# Fitting an antibody Fv to a Rhizobium BON domain

The binder covers a surface made of two helical stretches, a loop and the start of a strand on a BON domain-containing protein from Rhizobium. The sequence shown may be just one domain of that protein. All structures and effects on binding described here are inferred by computation, not observed.

Target sequence: MVHEPPITSGGLPEHTHIQKTKDALLETKVAGTLAATPDVHSLDIAVAAQSGVVHLSGSAPDQRQIDKAREVAQSVEGVERVVSRLAVGRMGQH

Starting antibody Fv: VH: QVQLQQSDAELVKPGASVKISCKASGYIFTEHNMHWAKQKPEQGLEWIGYIFPDLGSSKYNEKFKGKATLTADKSSSTAYMQLNSLTSEDSAVYFCKRHSLRHWGQGTTLTVSS VL: DIQMTQSPASLSVSVGETVTITCRASENINNDLAWYQQKQGKSPQLLVYAAKFLADGVPSRFSGSGSGTQYSLKINSLQSEDFGSYYCQHSYNYPYTFGGGTRLEIK

Structure prediction before any mutation:
């Protein structure tokens, strides 16, 4: 028998699973959209989603690509807000 | 609590320009794209484009390039759409919307009358 | 441009029936699809995003499904407040085109 989590009103396990599924799909969708964007080098960008808020972390080659990543992530259906912690990567790295 | 309040209906003559406003409240205006759509009776909905207010960058449906110009004023949390060289084909209801938001702006009726 | 073909164009049904509205894209849109409801004289409202997720406050009698080029909106146990027009819209690439709409009339 699976131990039920502590529950307050509105905290059903089913609601938690649905939200985790939504967030996981949203992460995948945003990551895929970034990867498909020609002006964004997405290999060093990590995407996390929680309750429709998308967090971008890692690095990009310059500020223009950071700005483009934010704009593109905003366009994905289901995204409520984008929080960027992206930093410009080091110049000349191979 | 999130609200998109559009400017009042406009009655204008052909050849004129009009600027429709969409004032946002209840969220951080600069963190979300603002989209615009056109609806004519019997012709359905058309996507015009969006603006990202934080950067002032925009993307247009090619059909509306030259017709529509999207801008945003961060200090007043207001998005604008200017429509130029108006003809009777521009008579429609125009909506602003934010994706993921259930309710759109209330619509602004534009009537271009010769 | 991706064309969105919506069917039926109109439908008359009774309260309590189940309704399915379809939207076909001219090419794969990878579940980048929203459904909107518009009541007479009102602005559209988001019902479904990403093909299958309900927007906040939307009753569970609504559901979205599909993949690739074929998508559906289903309304179980139709209620009197469900009449109006329904539109799909893709967001896969620019421009973000709408379907032609479905007018749902309740007998």
């Amino acid at each position: 028998m699976v131990h039920e989590p502590p529950i307050t009103s509105g905290g059903l396990p089913e609601h938690t699973h649905i939200q985790k599924t939504k967030d996981a799909l949203l992460e995948t969708k945003v990551a895929g959209t970034l990867a498909a964007t020609p002006d964004v080098h997405s290999l060093d960008i990590a995407v996390a989603a929680q309750s429709g808020v998308v967090h971008l972390s890692g690095s990009a080659p310059d500020q223009r690509q950071i700005d483009k990543a934010r704009e593109v992530a905003q366009s994905v259906e289901g995204v409520e807000r984008v929080v960027s912690r992206l930093a410009v990567g080091r110049m000349g790295q191979h | 609590q999130v609200q998109l309040q559009q400017s009042d209906a406009e009655l204008v003559k052909p050849g004129a320009s009009v600027k429709i406003s969409c004032k946002a409240s209840g969220y951080i205006f600069t963190e979300h794209n603002m989209h615009w759509a056109k609806q004519k009776p019997e012709q359905g909905l058309e996507w015009i484009g969006y603006i990202f207010p934080d950067l002032g960058s925009s993307k247009y449906n090619e059909k509306f390039k030259g017709k529509a110009t999207l801008t945003a004023d961060k200090s007043s949390s207001t998005a604008y759409m200017q429509l130029n060289s108006l003809t009777s084909e521009d008579s429609a209801v125009y909506f602003c919307k934010r994706h993921s938001l259930r309710h759109w702006g209330q619509g602004t009726t534009l009537t271009v009358s010769s | 441009d991706i064309q969105m073909t919506q069917s039926p164009a109109s439908l008359s049904v009774s309260v309590g029936e189940t309704v399915t509205i379809t939207c076909r894209a001219s090419e794969n849109i990878n579940n980048d699809l929203a459904w909107y409801q518009q009541k007479q004289g009102k602005s559209p409202q988001l019902l479904v995003y990403a093909a299958k997720f309900l927007a906040d406050g939307v009753p569970s009698r609504f559901s979205g499904s599909g993949s690739g080029t074929q998508y559906s909106l289903k309304i179980n146990s139709l209620q009197s407040e469900d009449f109006g027009s329904y539109y799909c819209q893709h967001s896969y690439n620019y421009p973000y085109t709408f379907g032609g709409g479905t007018r749902l009339e309740i007998k």

Numbering runs sequentially along each chain. Binder residues are labelled heavy or light, and all others belong to the target. At the start, the heavy chain lies on the helix bearing D67, R70, E71 and Q74 and follows the adjoining loop to R81. The light chain meets K22, L25 and K29 on the other helix, along with E77 and G78 in the loop.

## Round 1

What does heavy D54F, in CDR-H2, do to the starting design?

It is predicted to weaken binding. Heavy D54 forms a salt bridge with R70, which an uncharged phenylalanine cannot reproduce. The variant has no reliable pose, so losing that charge pair is only a likely explanation.

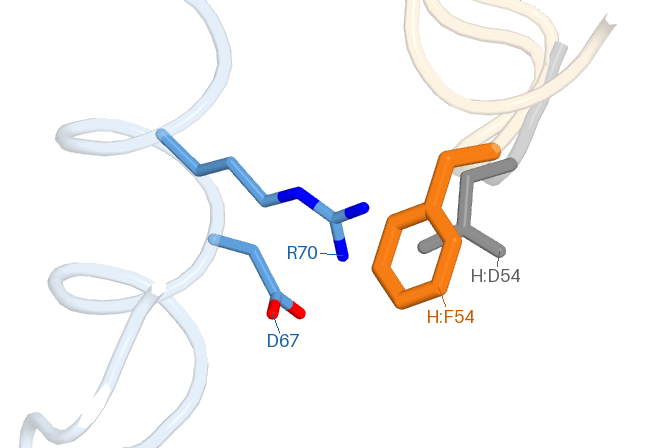
Heavy D54F is shown near D67 and R70, with the old side chain gray, the new one orange and target residues blue. Only one of the repeated predictions is pictured each time, with dashes for its possible hydrogen bonds; the text follows the consensus of the predictions, so the two can differ.

## Round 2

How does heavy S57M, also in CDR-H2, compare with the starting design?

It ranks lower. The small hydroxyl side chain of heavy S57 hydrogen-bonds to E71, whereas methionine is longer and offers a carboxylate no good donor. That may explain the result, although the variant cannot be placed with confidence.

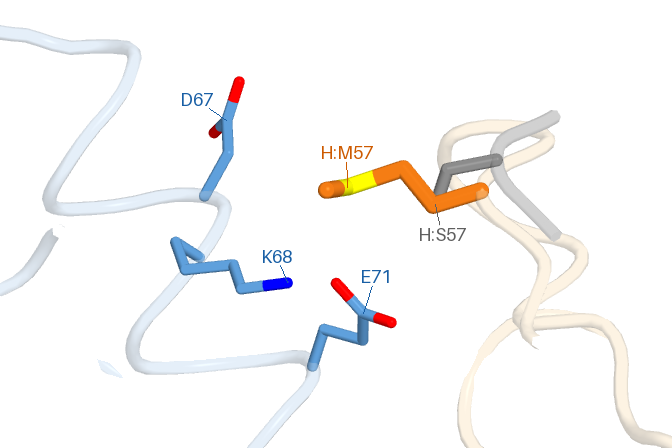
Heavy S57M is shown with D67, K68 and E71.

## Round 3

What follows from light D32N in CDR-L1?

The calculation disfavors it. Light D32 rests against K29 and forms a salt bridge with it. Asparagine has nearly the same shape, so it probably gives up the charge attraction without adding anything in return. Its own contacts are uncertain.

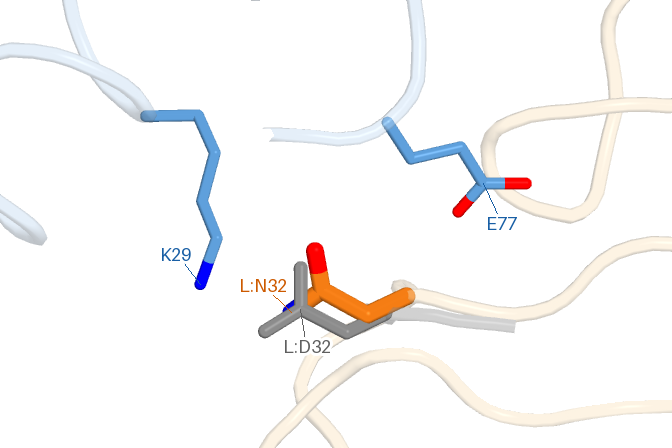
Light D32N is shown with K29 and E77.

## Round 4

How does tyrosine fare in CDR-H2, as heavy D54Y?

This substitution is predicted to impair binding, and no dependable pose emerges. Tyrosine adds a hydroxyl to the ring tried earlier, but it is still neutral and apparently no replacement for the salt bridge to R70.

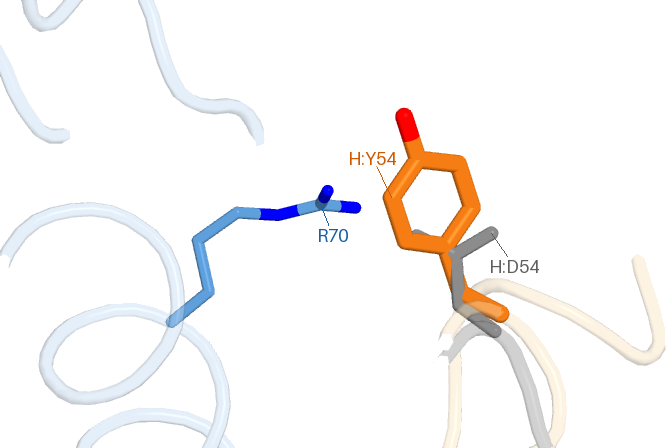
Heavy D54Y is shown beside R70.

## Round 5

What happens when heavy D54L is combined with light Y96G in CDR-L3?

The pair ranks lower, leaving the starting design as the best design so far. Leucine removes the charge facing R70, while glycine removes a ring that only grazes S75. The pose is unresolved and neither substitution can be singled out, though the result fits the other losses of heavy D54.

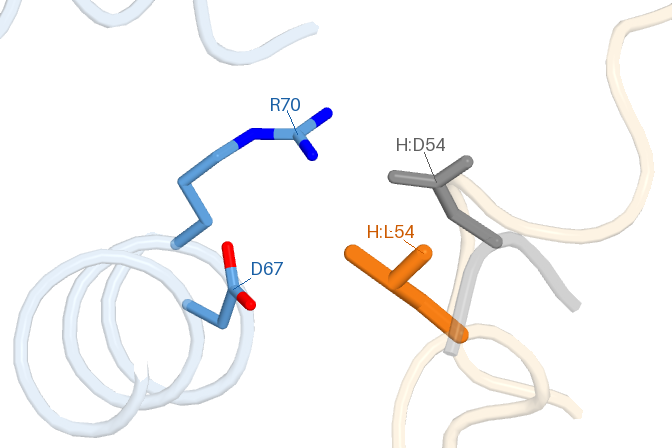
Heavy D54L is shown with D67 and R70.

## Round 6

What is the effect of light Y96W?

It is predicted to improve binding and is carried forward. The tyrosine brushes S75, and the tryptophan just reaches E77, so direct contact explains little.

Elsewhere, hydrogen bonds appear from heavy N33 to the Q74 backbone, from light Y94 to the S75 backbone and from light Y49 to K22, while light Y49 stops packing on G78. The larger ring may help by adjusting how its neighbors sit on the target.

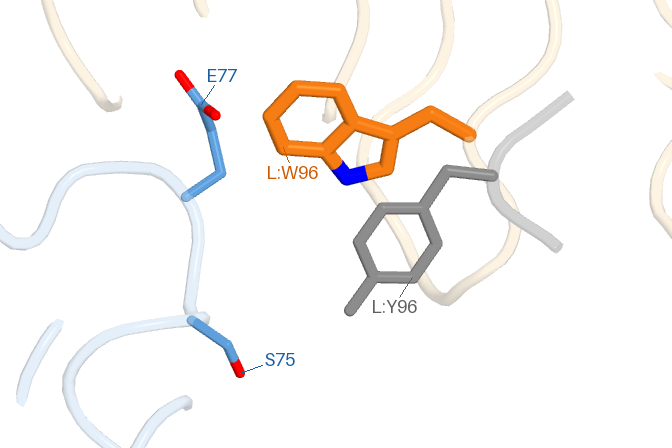
Light Y96W is shown with S75 and E77.

## Round 7

Where does heavy N33L, in CDR-H1, rank against the best design so far?

It ranks far higher and is kept. Heavy N33 packs against Q74 and hydrogen-bonds to its backbone. Leucine gives up that bond but lies against both Q74 and S75.

A nonpolar side chain probably fits this end of the helix better and costs less to bury than an amide. Even polar target residues have carbon atoms to pack against, and covering them can be worth more than a hydrogen bond.

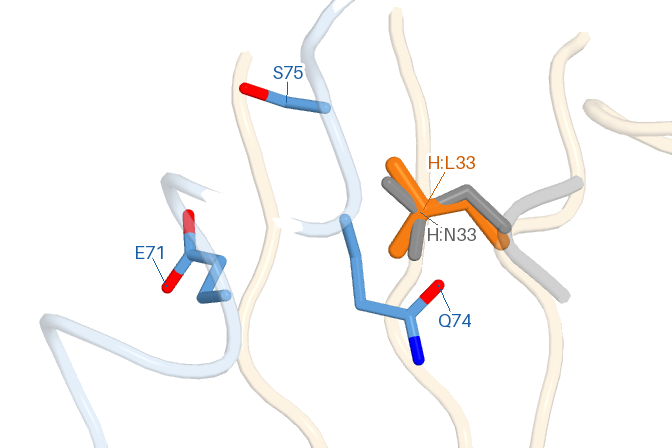
Heavy N33L is shown with E71, Q74 and S75.

## Round 8

How do heavy S57I and, in CDR-H3, heavy S100N perform together?

They are predicted to diminish binding greatly, and the variant has no trustworthy pose. Isoleucine cannot supply the hydrogen bond from heavy S57 to E71. Heavy S100 by now only skims E80, but a larger side chain could still crowd the loop. Either substitution, or both, may be responsible.

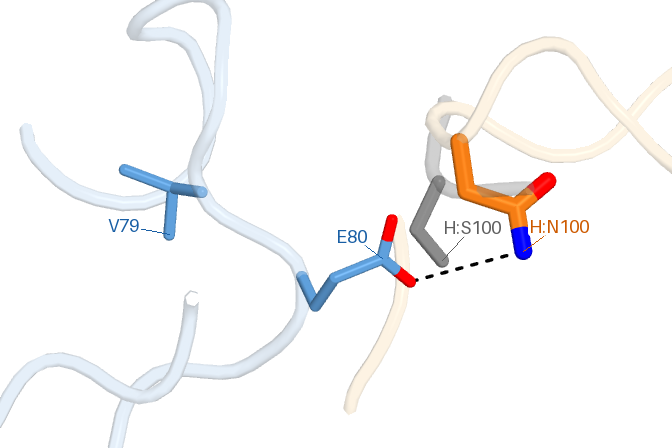
Heavy S100N is shown with V79 and E80.

## Round 9

What comes of pairing heavy F52L in CDR-H2 with light Y94L in CDR-L3?

The calculation strongly disfavors the pair. The ring of heavy F52 spans R70, E71 and Q74, while leucine keeps E71 and Q74 but misses R70. Light Y94 packs on S75 and hydrogen-bonds to its backbone, whereas leucine there makes no lasting contact. Both substitutions thin the interface, and their separate costs are unknown.

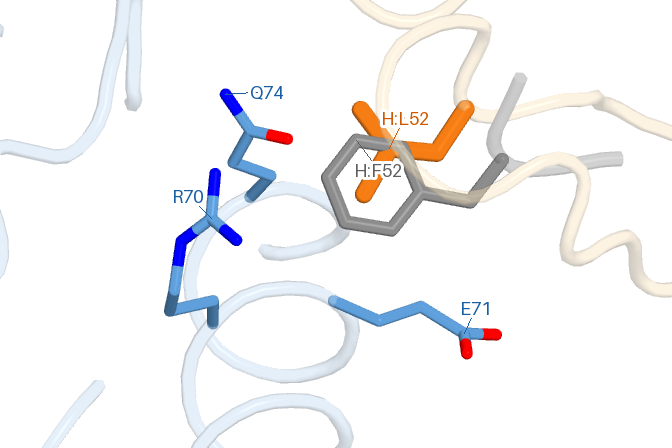
Heavy F52L is shown with R70, E71 and Q74.

## Round 10

What does light Y92H, in CDR-L3, do to the ranking?

The ranking stays about level, and the substitution is not kept. Neither tyrosine nor histidine touches the target consistently in this design, which probably explains the indifference.

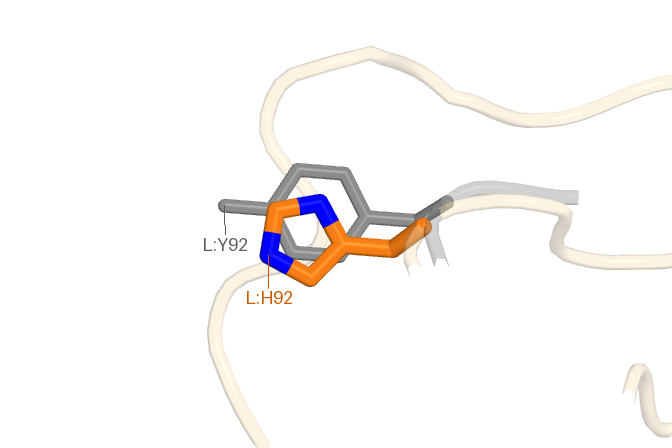
Light Y92H is shown with no target residue close enough to draw.

## Round 11

How does the design respond to heavy H99I in CDR-H3?

Binding is predicted to weaken sharply. Heavy H99 hydrogen-bonds to the backbone at Q74 and V76 and packs on S75, where the helix gives way to the loop. Helix ends often expose backbone groups that need polar partners, and an isoleucine side chain cannot serve as one. This is an inference, since the variant's placement is uncertain.

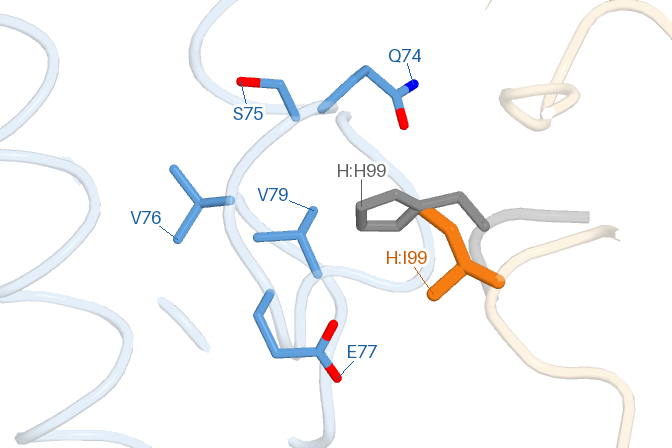
Heavy H99I, laid onto the earlier design's pose, is shown with Q74, S75, V76, E77 and V79.

## Round 12

What does the calculation make of heavy S57D?

It is heavily disfavored. The hydroxyl that bonds to E71 gives way to a negative charge close to that same glutamate, so repulsion probably compounds the lost bond. Like methionine and isoleucine, aspartate lacks the donor that serine provides.

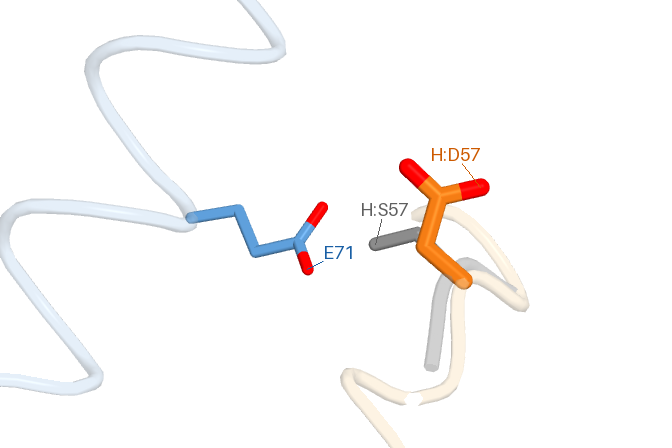
Heavy S57D is shown beside E71.

## Round 13

How does heavy F52D compare with the best design so far?

It ranks far lower and yields no convincing pose. Aspartate might seem a partner for R70, but E71 is also nearby, and the broad ring covering both of them and Q74 is gone. As with leucine, reduced coverage is a plausible cause.

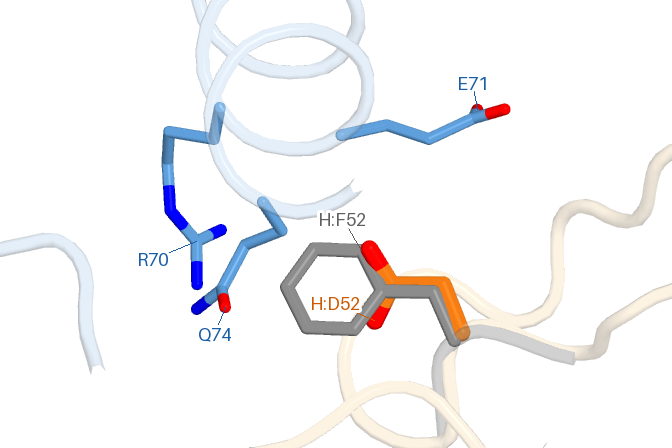
Heavy F52D, laid onto the earlier design's pose, is shown with R70, E71 and Q74.

## Round 14

What is the outcome of heavy Y50D in CDR-H2?

It is predicted to impair binding severely. Heavy Y50 hydrogen-bonds to E71 and packs against E71 and S75. Aspartate probably loses both roles while bringing negative charge toward the glutamate, though the model cannot settle where this variant sits.

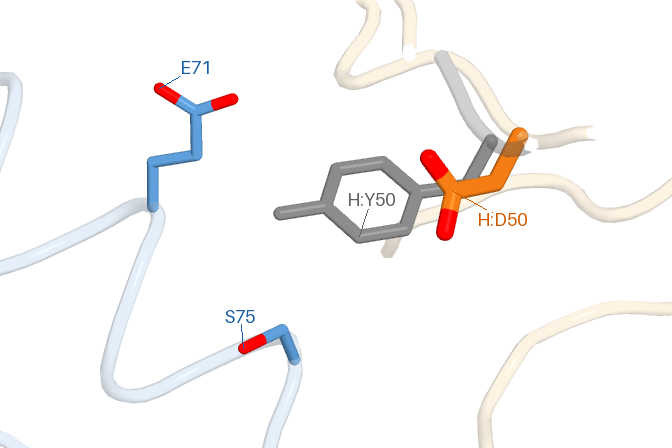
Heavy Y50D is shown with E71 and S75.

## Round 15

What happens when light D32W and light Y92H are made together?

The pair is predicted to boost binding, and both are carried forward. Light W32 trades the salt bridge with K29 for packing across L26, K29 and E77. Light H92 hydrogen-bonds to K29 through both backbone and side chain, where the tyrosine had no steady contact. Light F53 also gains packing on L25, and light W96 on E77.

Light Y92H alone made little difference, so the gain appears to need the tryptophan, although histidine may contribute alongside it. Unlike asparagine in round 3, the large ring seems to repay the lost charge with a broad contact surface.

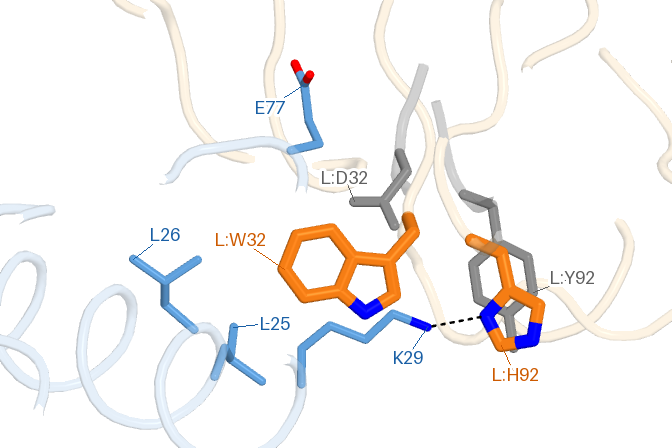
Light D32W and light Y92H are shown with L25, L26, K29 and E77.

## Round 16

What does shortening a CDR-H1 side chain with heavy E31D do?

Predicted binding is essentially unchanged, and glutamate stays. Both residues hydrogen-bond to Q74 through their own backbone, a contact that should depend little on side-chain length. The starting design's salt bridge from heavy E31 to R81 is already absent by this stage.

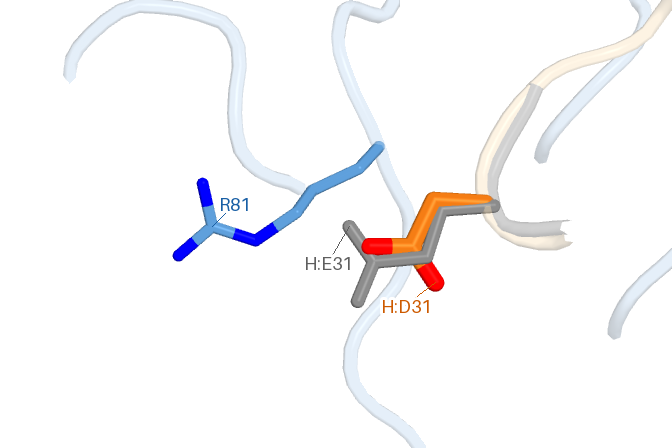
Heavy E31D is shown near R81.

## Round 17

How does heavy L101Y, in CDR-H3, fare?

It ranks about the same and is not adopted. Leucine has no steady contact with the target, and tyrosine only grazes E80, probably too lightly to matter.

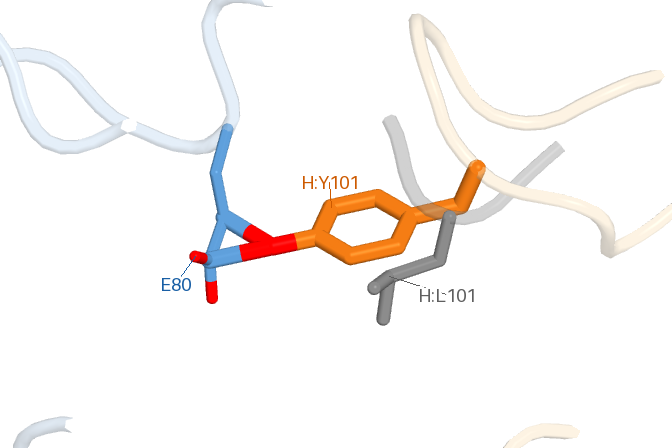
Heavy L101Y is shown near E80.

## The resulting design

The best design overall comes from round 15 and carries heavy N33L with light D32W, Y92H and Y96W. It ranks far higher than the start, and its interface is predicted with confidence.

Final antibody Fv: VH: QVQLQQSDAELVKPGASVKISCKASGYIFTEHLMHWAKQKPEQGLEWIGYIFPDLGSSKYNEKFKGKATLTADKSSSTAYMQLNSLTSEDSAVYFCKRHSLRHWGQGTTLTVSS VL: DIQMTQSPASLSVSVGETVTITCRASENINNWLAWYQQKQGKSPQLLVYAAKFLADGVPSRFSGSGSGTQYSLKINSLQSEDFGSYYCQHSHNYPWTFGGGTRLEIK

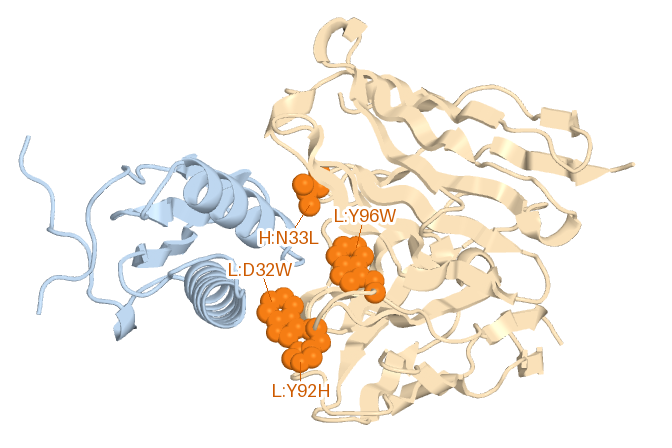
The final complex is shown with the target pale blue, the binder pale orange and side chains that differ from the start as orange spheres.

## What this target wants from a binder

Along the helix from R70 to S75, the predictions favor a mix of specific polar contacts and packing. R70 suits an acid at heavy 54, E71 suits hydroxyl donors at heavy 50 and 57, and an aromatic ring at heavy 52 covers R70, E71 and Q74. At the helix end, leucine is favored at heavy 33 against Q74 and S75, with histidine at heavy 99 bonding to the target backbone. Light Y94 adds a backbone bond at S75, though it was never changed alone.

On the light chain, the predictions favor tryptophan at 96 beside E77, and tryptophan at 32 across L26, K29 and E77, accompanied by histidine at 92 bonding to K29. Heavy 31 and 101 tolerate the substitutions tried.

The calculations argue against placing acids near E71, putting neutral bulk at heavy 54, and replacing the polar side chains at heavy 57 or 99 with nonpolar ones. Giving up a polar contact is favored here only where new packing takes its place.